# A nanobody against a nuclear transport factor 2 family protein

The target, a bacterial nuclear transport factor 2 family protein: MTRAEQVGLAWEKAYMRGDYSSIEELLHPDYICFDHRMGMEVDFEAEKSLVKTVSQFLTLSTLKILYENDDVMVGLVFSKYKEVPPRFMASMITGHFKDGKLFRNEIVREVLDYDPAETRDWNWEDYE

The starting nanobody: EVQLVESGGGLVQAGGSLRLSCVASGIVSSSPYMAWYRQPPGNERDWVATIIRDKAFYADSVKGRFTVSRDNAKNTLYLQMNSLEPEDTATYYCWDFWEDIWGQGTLVTVSS

Predicted starting complex, target first:
């Protein structure tokens, strides 16, 4: 399992199970997340609070690792929000490593006007 | 077409209070995910507060002094600002997460 795959699984545990222990072990002390849709730069404690709130109202797909090396990772993840009707997002996530730890995440998000599961080999029920 | 319109800004003395309103117009309900930002004169836009359904999150600089709230029947987001300080002087903007749209802003000036 690659470092990028470990990061993806660690965030999945946080969002879907409320278990932050794995991601906490992978983060650099100076970790910052920047969300380009919201224009927000947050530390881990703020990010954890946001995740705890939104995880009640969304389901995440698996983070698909598109590229990785010793310095960076790039992944694509989809989310389904429990709105009426449901809302869908695609998120491209760039992770930057320092001293073998994740020290910066940058997230680009886009609202989708279609259900991304309809064109893929997985279903949202696989992640619930 | 959805538009956001802020109001309630003005001149207030330090220690005072103001309540800002953000009304969604164009006959679309406000999304449950909205935020307030502010831009001090000559500076970049800063995050102030976010509301996600019934949960609110605040920047450290305003925590305990500002409260975000919402009236779904009126499609209105509010920002109650108490114990205002000169450093709170800025143009305040509301923002909708799902539509990624901004209001035009309302100016708040806090005199010492």

The target site includes a helix bearing Ser49, Leu50, Thr53 and Val54, loop residues Arg37, Met38, Met40, Phe57 and Glu83, and strand residues Tyr81, Arg87, Met89 and Arg109. All structures and binding outcomes here come from computation, not measurement.

Each mutant is built on the template, the best design so far, initially the starting nanobody. Substituted residues always belong to the binder, and numbering is sequential rather than by antibody convention.

## The CDR3 and CDR1 contacts

Problem 1. Would proline in place of Phe97, with glutamine in place of Asp100, be worth keeping?

Solution. No, predicted binding declines sharply. Phe97 lies against target Arg37, Met38 and Met89, and its backbone hydrogen-bonds to Arg37, which Asp100 only grazes. Proline may distort that backbone, though its effect is not isolated.

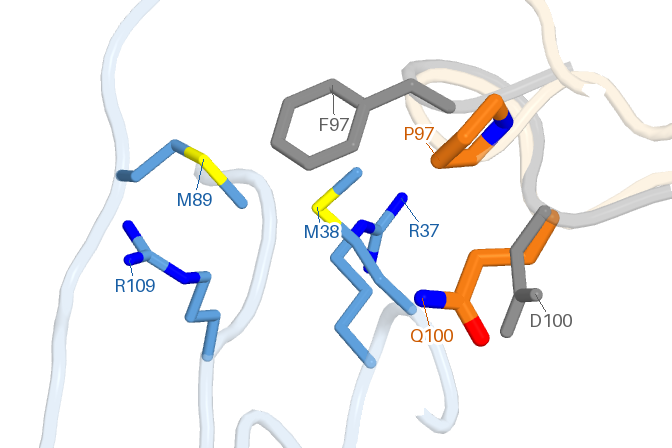
Pro97 and Gln100 are overlaid on the template pose near target Arg37, Met38, Met89 and Arg109, with old side chains gray, new ones orange and target residues blue. Here and below, any dashes link polar atoms that lie close in one sampled model; some don't hold up in repeat predictions, and the text doesn't count them.

Problem 2. With leucine in place of Tyr33 and glycine in place of Trp95, would binding remain the same?

Solution. No, it is predicted to decrease. Tyr33 meets target Tyr81 and hydrogen-bonds to Glu83, while Trp95 covers target Arg37 and Met38. Losing either aromatic could matter.

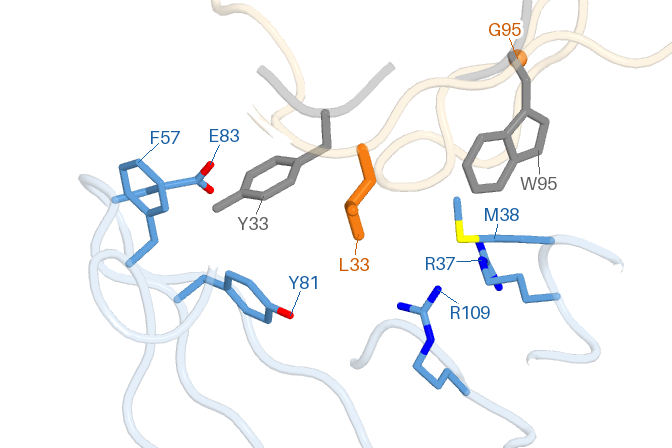
Leu33 and Gly95 appear with target Arg37, Met38, Tyr81 and Glu83.

Problem 3. Is alanine in place of Pro32 expected to preserve, strengthen or weaken binding?

Solution. It is expected to weaken it greatly. Pro32 merely brushes target Glu83, so contacts do not explain this; proline may hold CDR1 in shape.

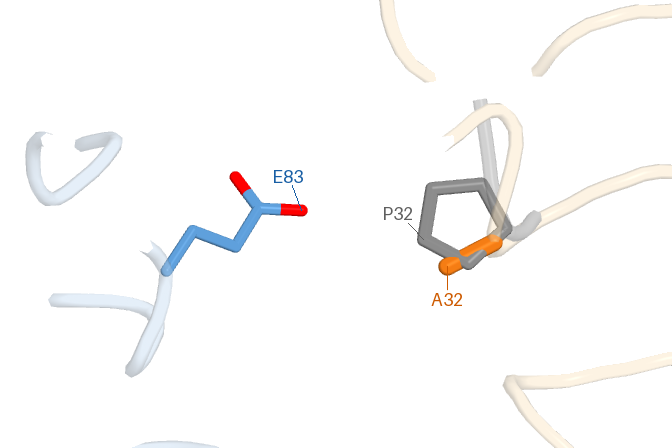
Ala32 replaces proline near target Glu83.

Problem 4. Does asparagine in place of Trp95 reduce affinity?

Solution. Yes, computed affinity falls steeply, and the mutant cannot be placed reliably. This template may depend on the large ring against target Arg37 and Met38.

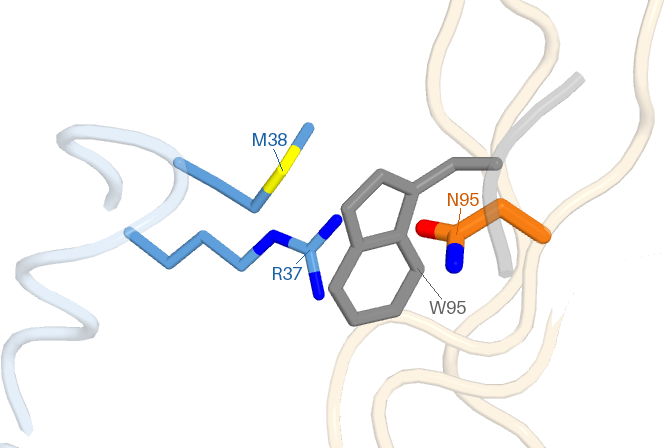
Asn95 replaces tryptophan near target Arg37 and Met38.

Problem 5. Would tyrosine in place of Pro32, with asparagine in place of Thr50, be worth adopting?

Solution. No, modelled binding declines. Thr50, in CDR2, only skims target Met38 and Met40, and Pro32 is similarly peripheral, so contacts offer little explanation.

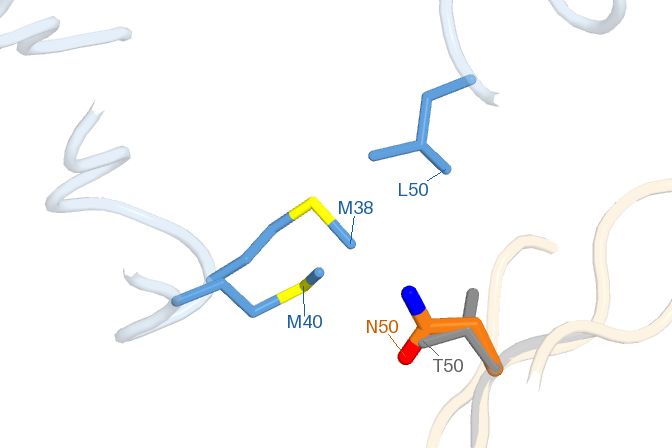
Asn50 is overlaid on the template pose near target Met38, Met40 and Leu50.

## The helix face and the aromatic contacts

Problem 6. With threonine in place of Phe57 and glutamate in place of Trp98, would binding stay the same?

Solution. No, a large decrease is predicted. Binder Phe57, in CDR2, rests on target Ser49, Leu50 and Thr53. Trp98 nestles among target Tyr81, Arg87, Met89 and Val111. Smaller polar residues probably cover these surfaces poorly.

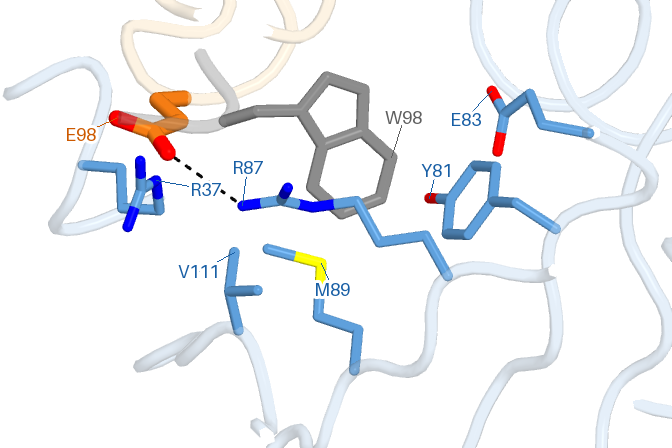
Glu98 appears with target Tyr81, Arg87, Met89 and Val111.

Problem 7. With asparagine in place of Phe57 and glutamate in place of Trp95, should the mutant keep, gain or lose binding?

Solution. It is expected to lose heavily. The rings facing the target's helix and Arg37 loop disappear together, so neither loss can be singled out.

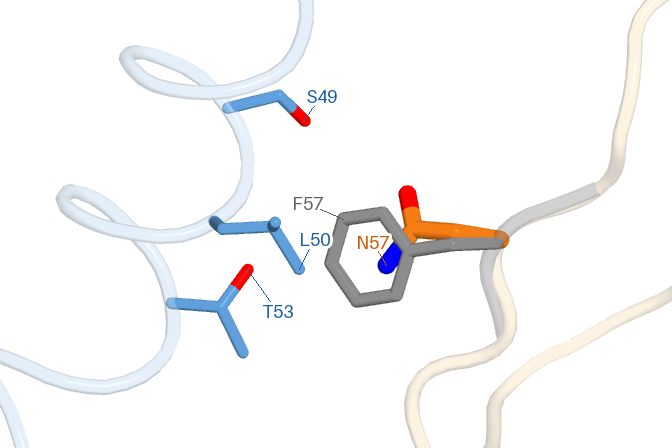
Asn57 is overlaid on the template pose near target Ser49, Leu50 and Thr53.

Problem 8. Does glutamate in place of Trp95, alone, reduce affinity?

Solution. Yes, predicted affinity drops sharply. A negative charge near target Arg37 apparently cannot make up for the tryptophan's packing.

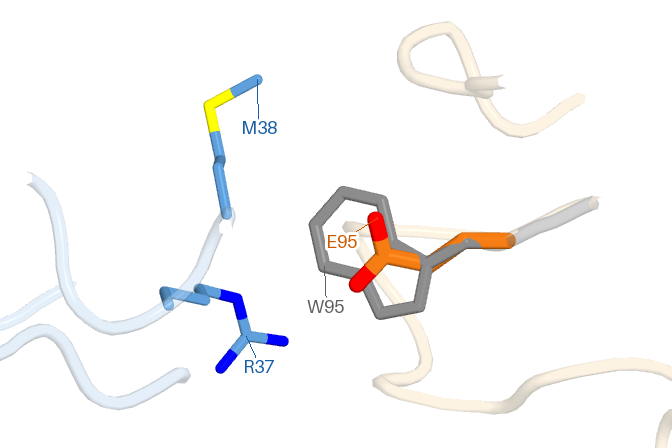
Glu95 is overlaid on the template pose near target Arg37 and Met38.

Problem 9. Would arginine in place of Ile52, with tyrosine in place of Phe57, be worth keeping?

Solution. No, computed binding is far weaker. Ile52 sits against target Thr53 and Val54, where a charge may be hard to bury. The added hydroxyl at binder position 57 could also interfere.

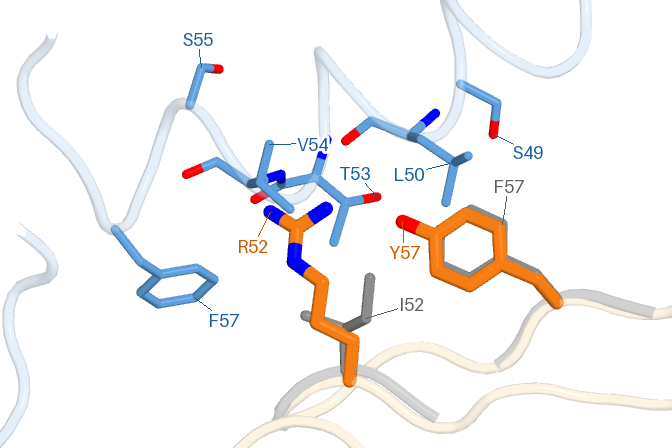
Arg52 and Tyr57 are overlaid on the template pose near target Leu50, Thr53 and Val54.

Problem 10. With serine in place of both Thr50 and Ile52, would binding be unchanged?

Solution. No, it is predicted to fall greatly. Serine is probably too small and polar to reproduce isoleucine's contact with the target helix, although Ser50 may contribute.

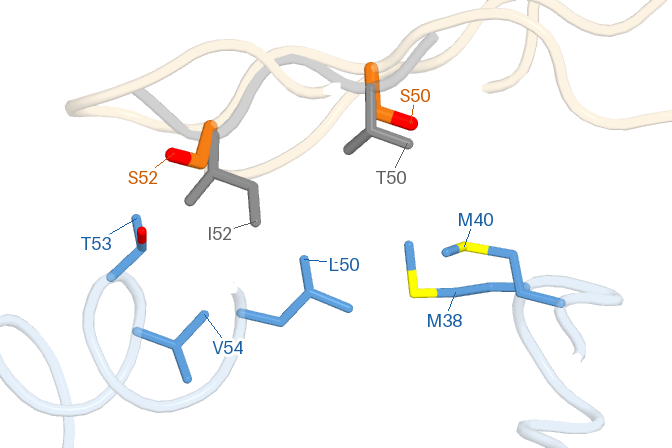
Ser50 and Ser52 are overlaid on the template pose near target Met38, Met40, Thr53 and Val54.

Problem 11. Should asparagine in place of Tyr33 preserve, strengthen or weaken binding?

Solution. Much weaker binding is expected. Asparagine can hydrogen-bond, but seems too short to span target Tyr81 and Glu83 as tyrosine does.

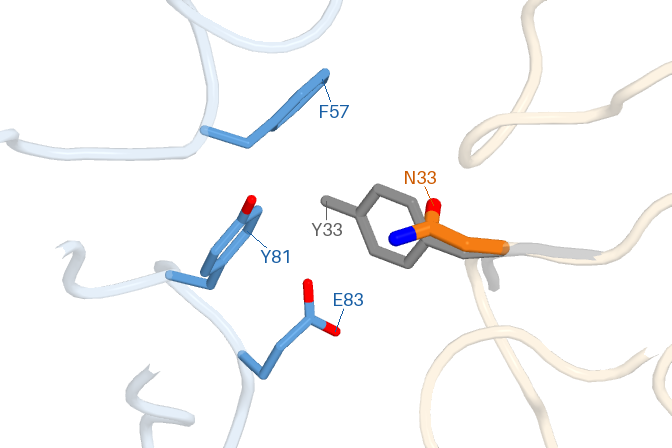
Asn33 is overlaid on the template pose near target Phe57, Tyr81 and Glu83.

Problem 12. Do tryptophan in place of Phe57 and tyrosine in place of Trp98 reduce affinity?

Solution. Yes, modelled affinity falls steeply, with no dependable bound arrangement. Both positions stay aromatic, suggesting that ring size or shape matters against the target's helix, its strands or both.

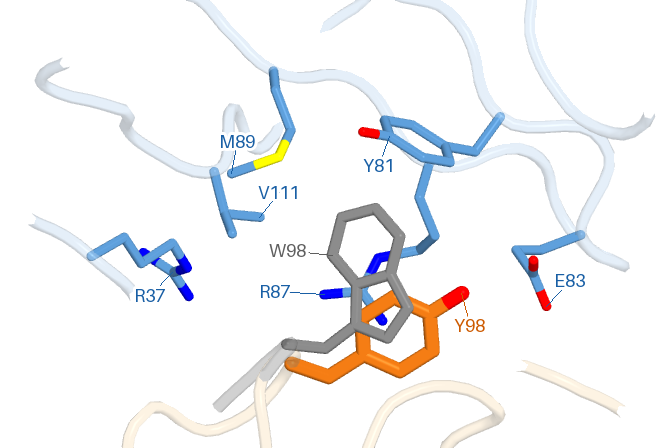
Tyr98 is overlaid on the template pose near target Tyr81, Arg87, Met89 and Val111.

Problem 13. Would tyrosine in place of Ile52, with alanine in place of Phe57, be worth adopting?

Solution. Yes, predicted binding improves, and this becomes the template. Tyr52 gives up target Thr53, keeps Val54, reaches target Phe57 and Tyr81, and hydrogen-bonds to Glu83. Ala57 still touches target Ser49 and Leu50, while binder Trp47 gains target Met38 and Leu50. The small alanine may let the larger tyrosine settle in, but neither is tested alone.

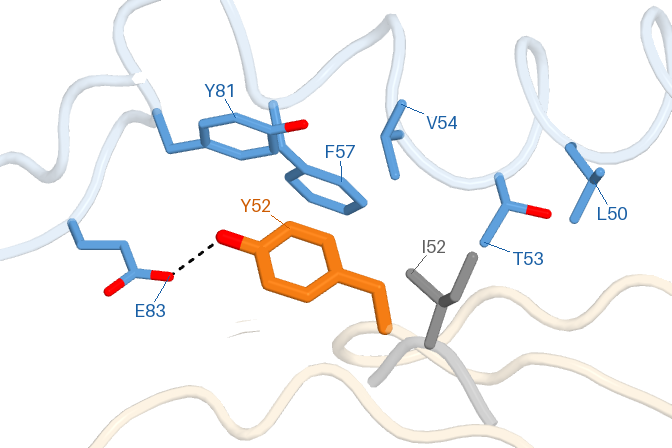
Tyr52 replaces isoleucine near target Val54, Phe57, Tyr81 and Glu83.

## Around target Arg37 and Glu83

Problem 14. If aspartate in place of Phe97 were the only difference, would binding remain the same?

Solution. No, it is predicted to increase, and Asp97 joins the template. The backbone hydrogen bond to target Arg37 survives, while ring packing gives way to salt bridges with target Arg37 and Arg109. Charge pairing plausibly outweighs the contacts that binder positions 97 and 98 lose with target Met89.

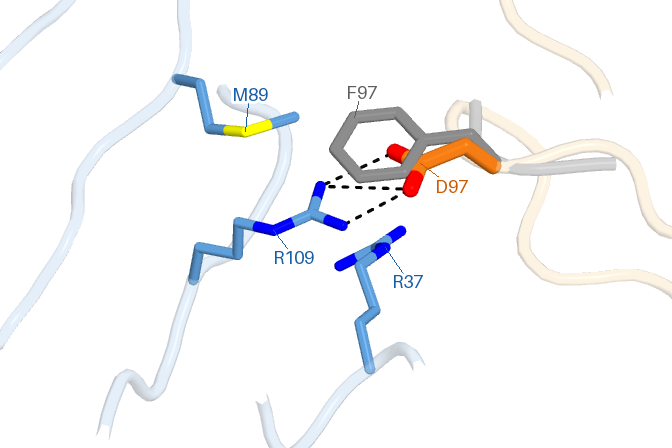
Asp97 replaces phenylalanine near target Arg37, Met89 and Arg109.

Problem 15. With glutamate in place of Tyr52 and histidine in place of Arg53, should the mutant keep, gain or lose binding?

Solution. A large loss is expected. Tyr52 hydrogen-bonds to target Glu83, and Arg53 forms a salt bridge with it. Adding an acid while removing that positive partner probably creates repulsion.

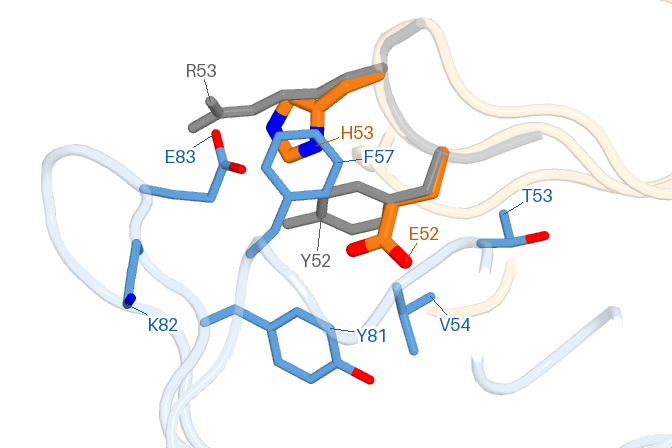
Glu52 and His53 are overlaid on the template pose near target Phe57, Tyr81, Lys82 and Glu83.

Problem 16. Do phenylalanine in place of Tyr52 and isoleucine in place of Asp54 reduce affinity?

Solution. Yes, computed affinity falls. Phe52 keeps the ring contacts but loses the hydrogen bond to target Glu83. That is the likelier cause, since binder position 54 hardly reaches target Phe57 before or after.

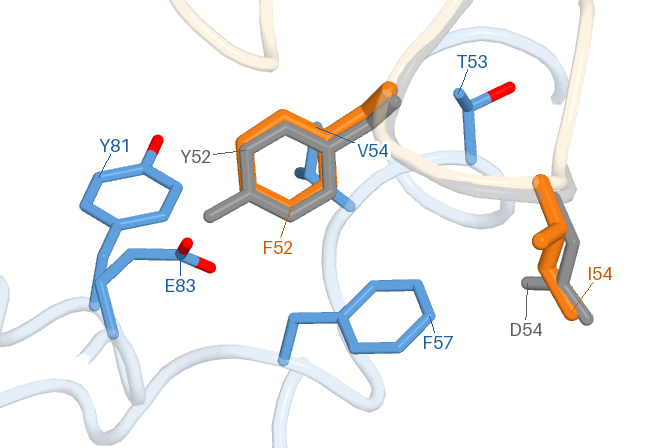
Phe52 and Ile54 appear with target Val54, Phe57, Tyr81 and Glu83.

Problem 17. Would asparagine in place of Trp95, with phenylalanine in place of Asp97, be worth keeping?

Solution. Yes, predicted binding improves greatly, making this the template. Phe97 trades the salt bridges for its earlier packing, and Asn95 has no lasting target contact. Elsewhere, binder Arg45 hydrogen-bonds to the backbone of target Met38, Asp100 pairs with target Arg37, and Tyr33 meets target Tyr81.

Only Asn95 distinguishes this design from mutant 13, so the substitution that hurts in mutant 4 helps here. With CDR2 remodelled, removing the bulky ring perhaps lets other residues approach.

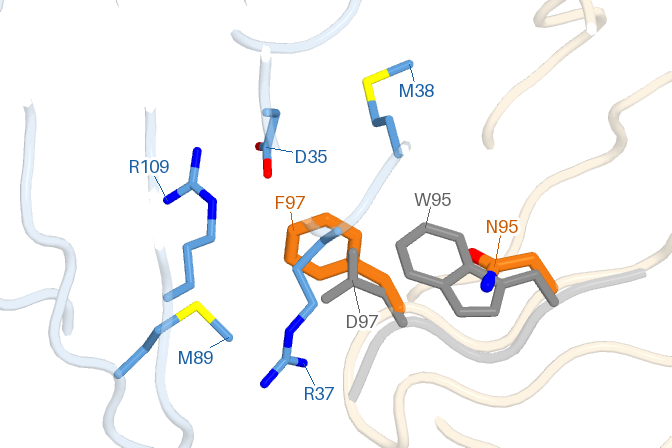
Asn95 and Phe97 appear with target Arg37, Met38, Met89 and Arg109.

Problem 18. With threonine in place of Pro32 and valine in place of Asp100, would binding stay the same?

Solution. No, modelled binding decreases sharply. Thr32 gains a hydrogen bond to target Glu83, but binder Arg53 loses its salt bridge there. Val100 touches target Arg37 without pairing with its charge. The lost bridges probably outweigh the gain.

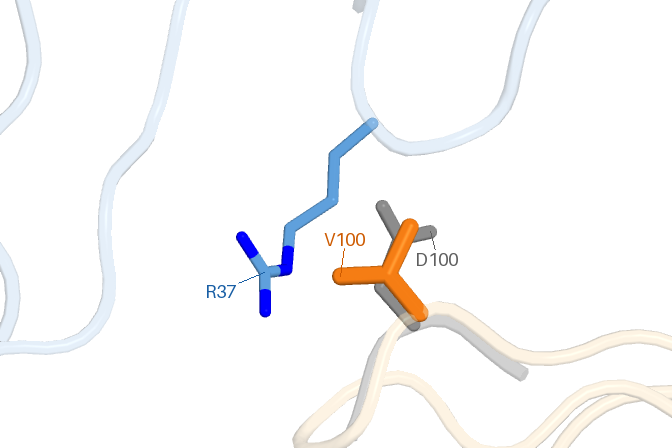
Val100 replaces aspartate beside target Arg37.

## The whole interface

Mutant 17 is the best design, carrying Tyr52, Ala57 and Asn95, and is predicted to bind far better than the starting nanobody.

Its sequence: EVQLVESGGGLVQAGGSLRLSCVASGIVSSSPYMAWYRQPPGNERDWVATIYRDKAAYADSVKGRFTVSRDNAKNTLYLQMNSLEPEDTATYYCNDFWEDIWGQGTLVTVSS

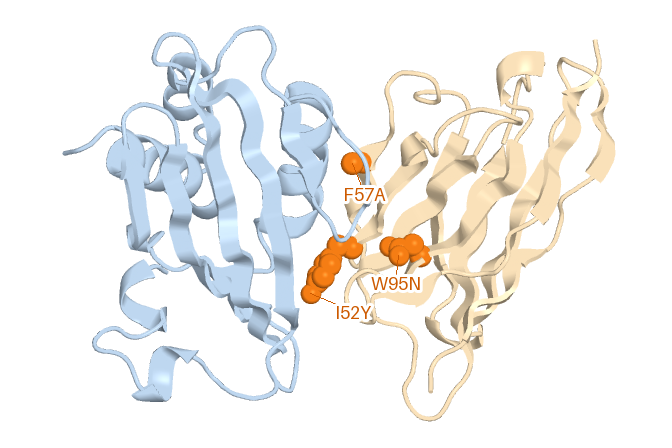
The final complex shows the target in pale blue and the binder in pale orange, with side chains that differ from the start as orange spheres.

The predictions favor aromatic packing supported by matched charges. Binder Tyr33 and Tyr52 cover target Val54 and Tyr81, while the Tyr52 hydroxyl and positive Arg53 engage target Glu83. Framework Tyr37 and Trp47 cover target Met38 and Met40. In CDR3, Phe97 and Trp98 lie against the target's strands and hold its Arg37 through their backbones, helped by acidic Asp100. Aspartate also suits position 97, at least alongside Trp95.

Smaller residues are favored only in context: Ala57 with Tyr52, and Asn95 once both are present. The predictions discourage shortening Tyr33 and, on the evidence of paired substitutions, putting a charge at position 52 or replacing Arg53, Trp98 or Asp100. They also favor keeping Pro32, however little it touches the target.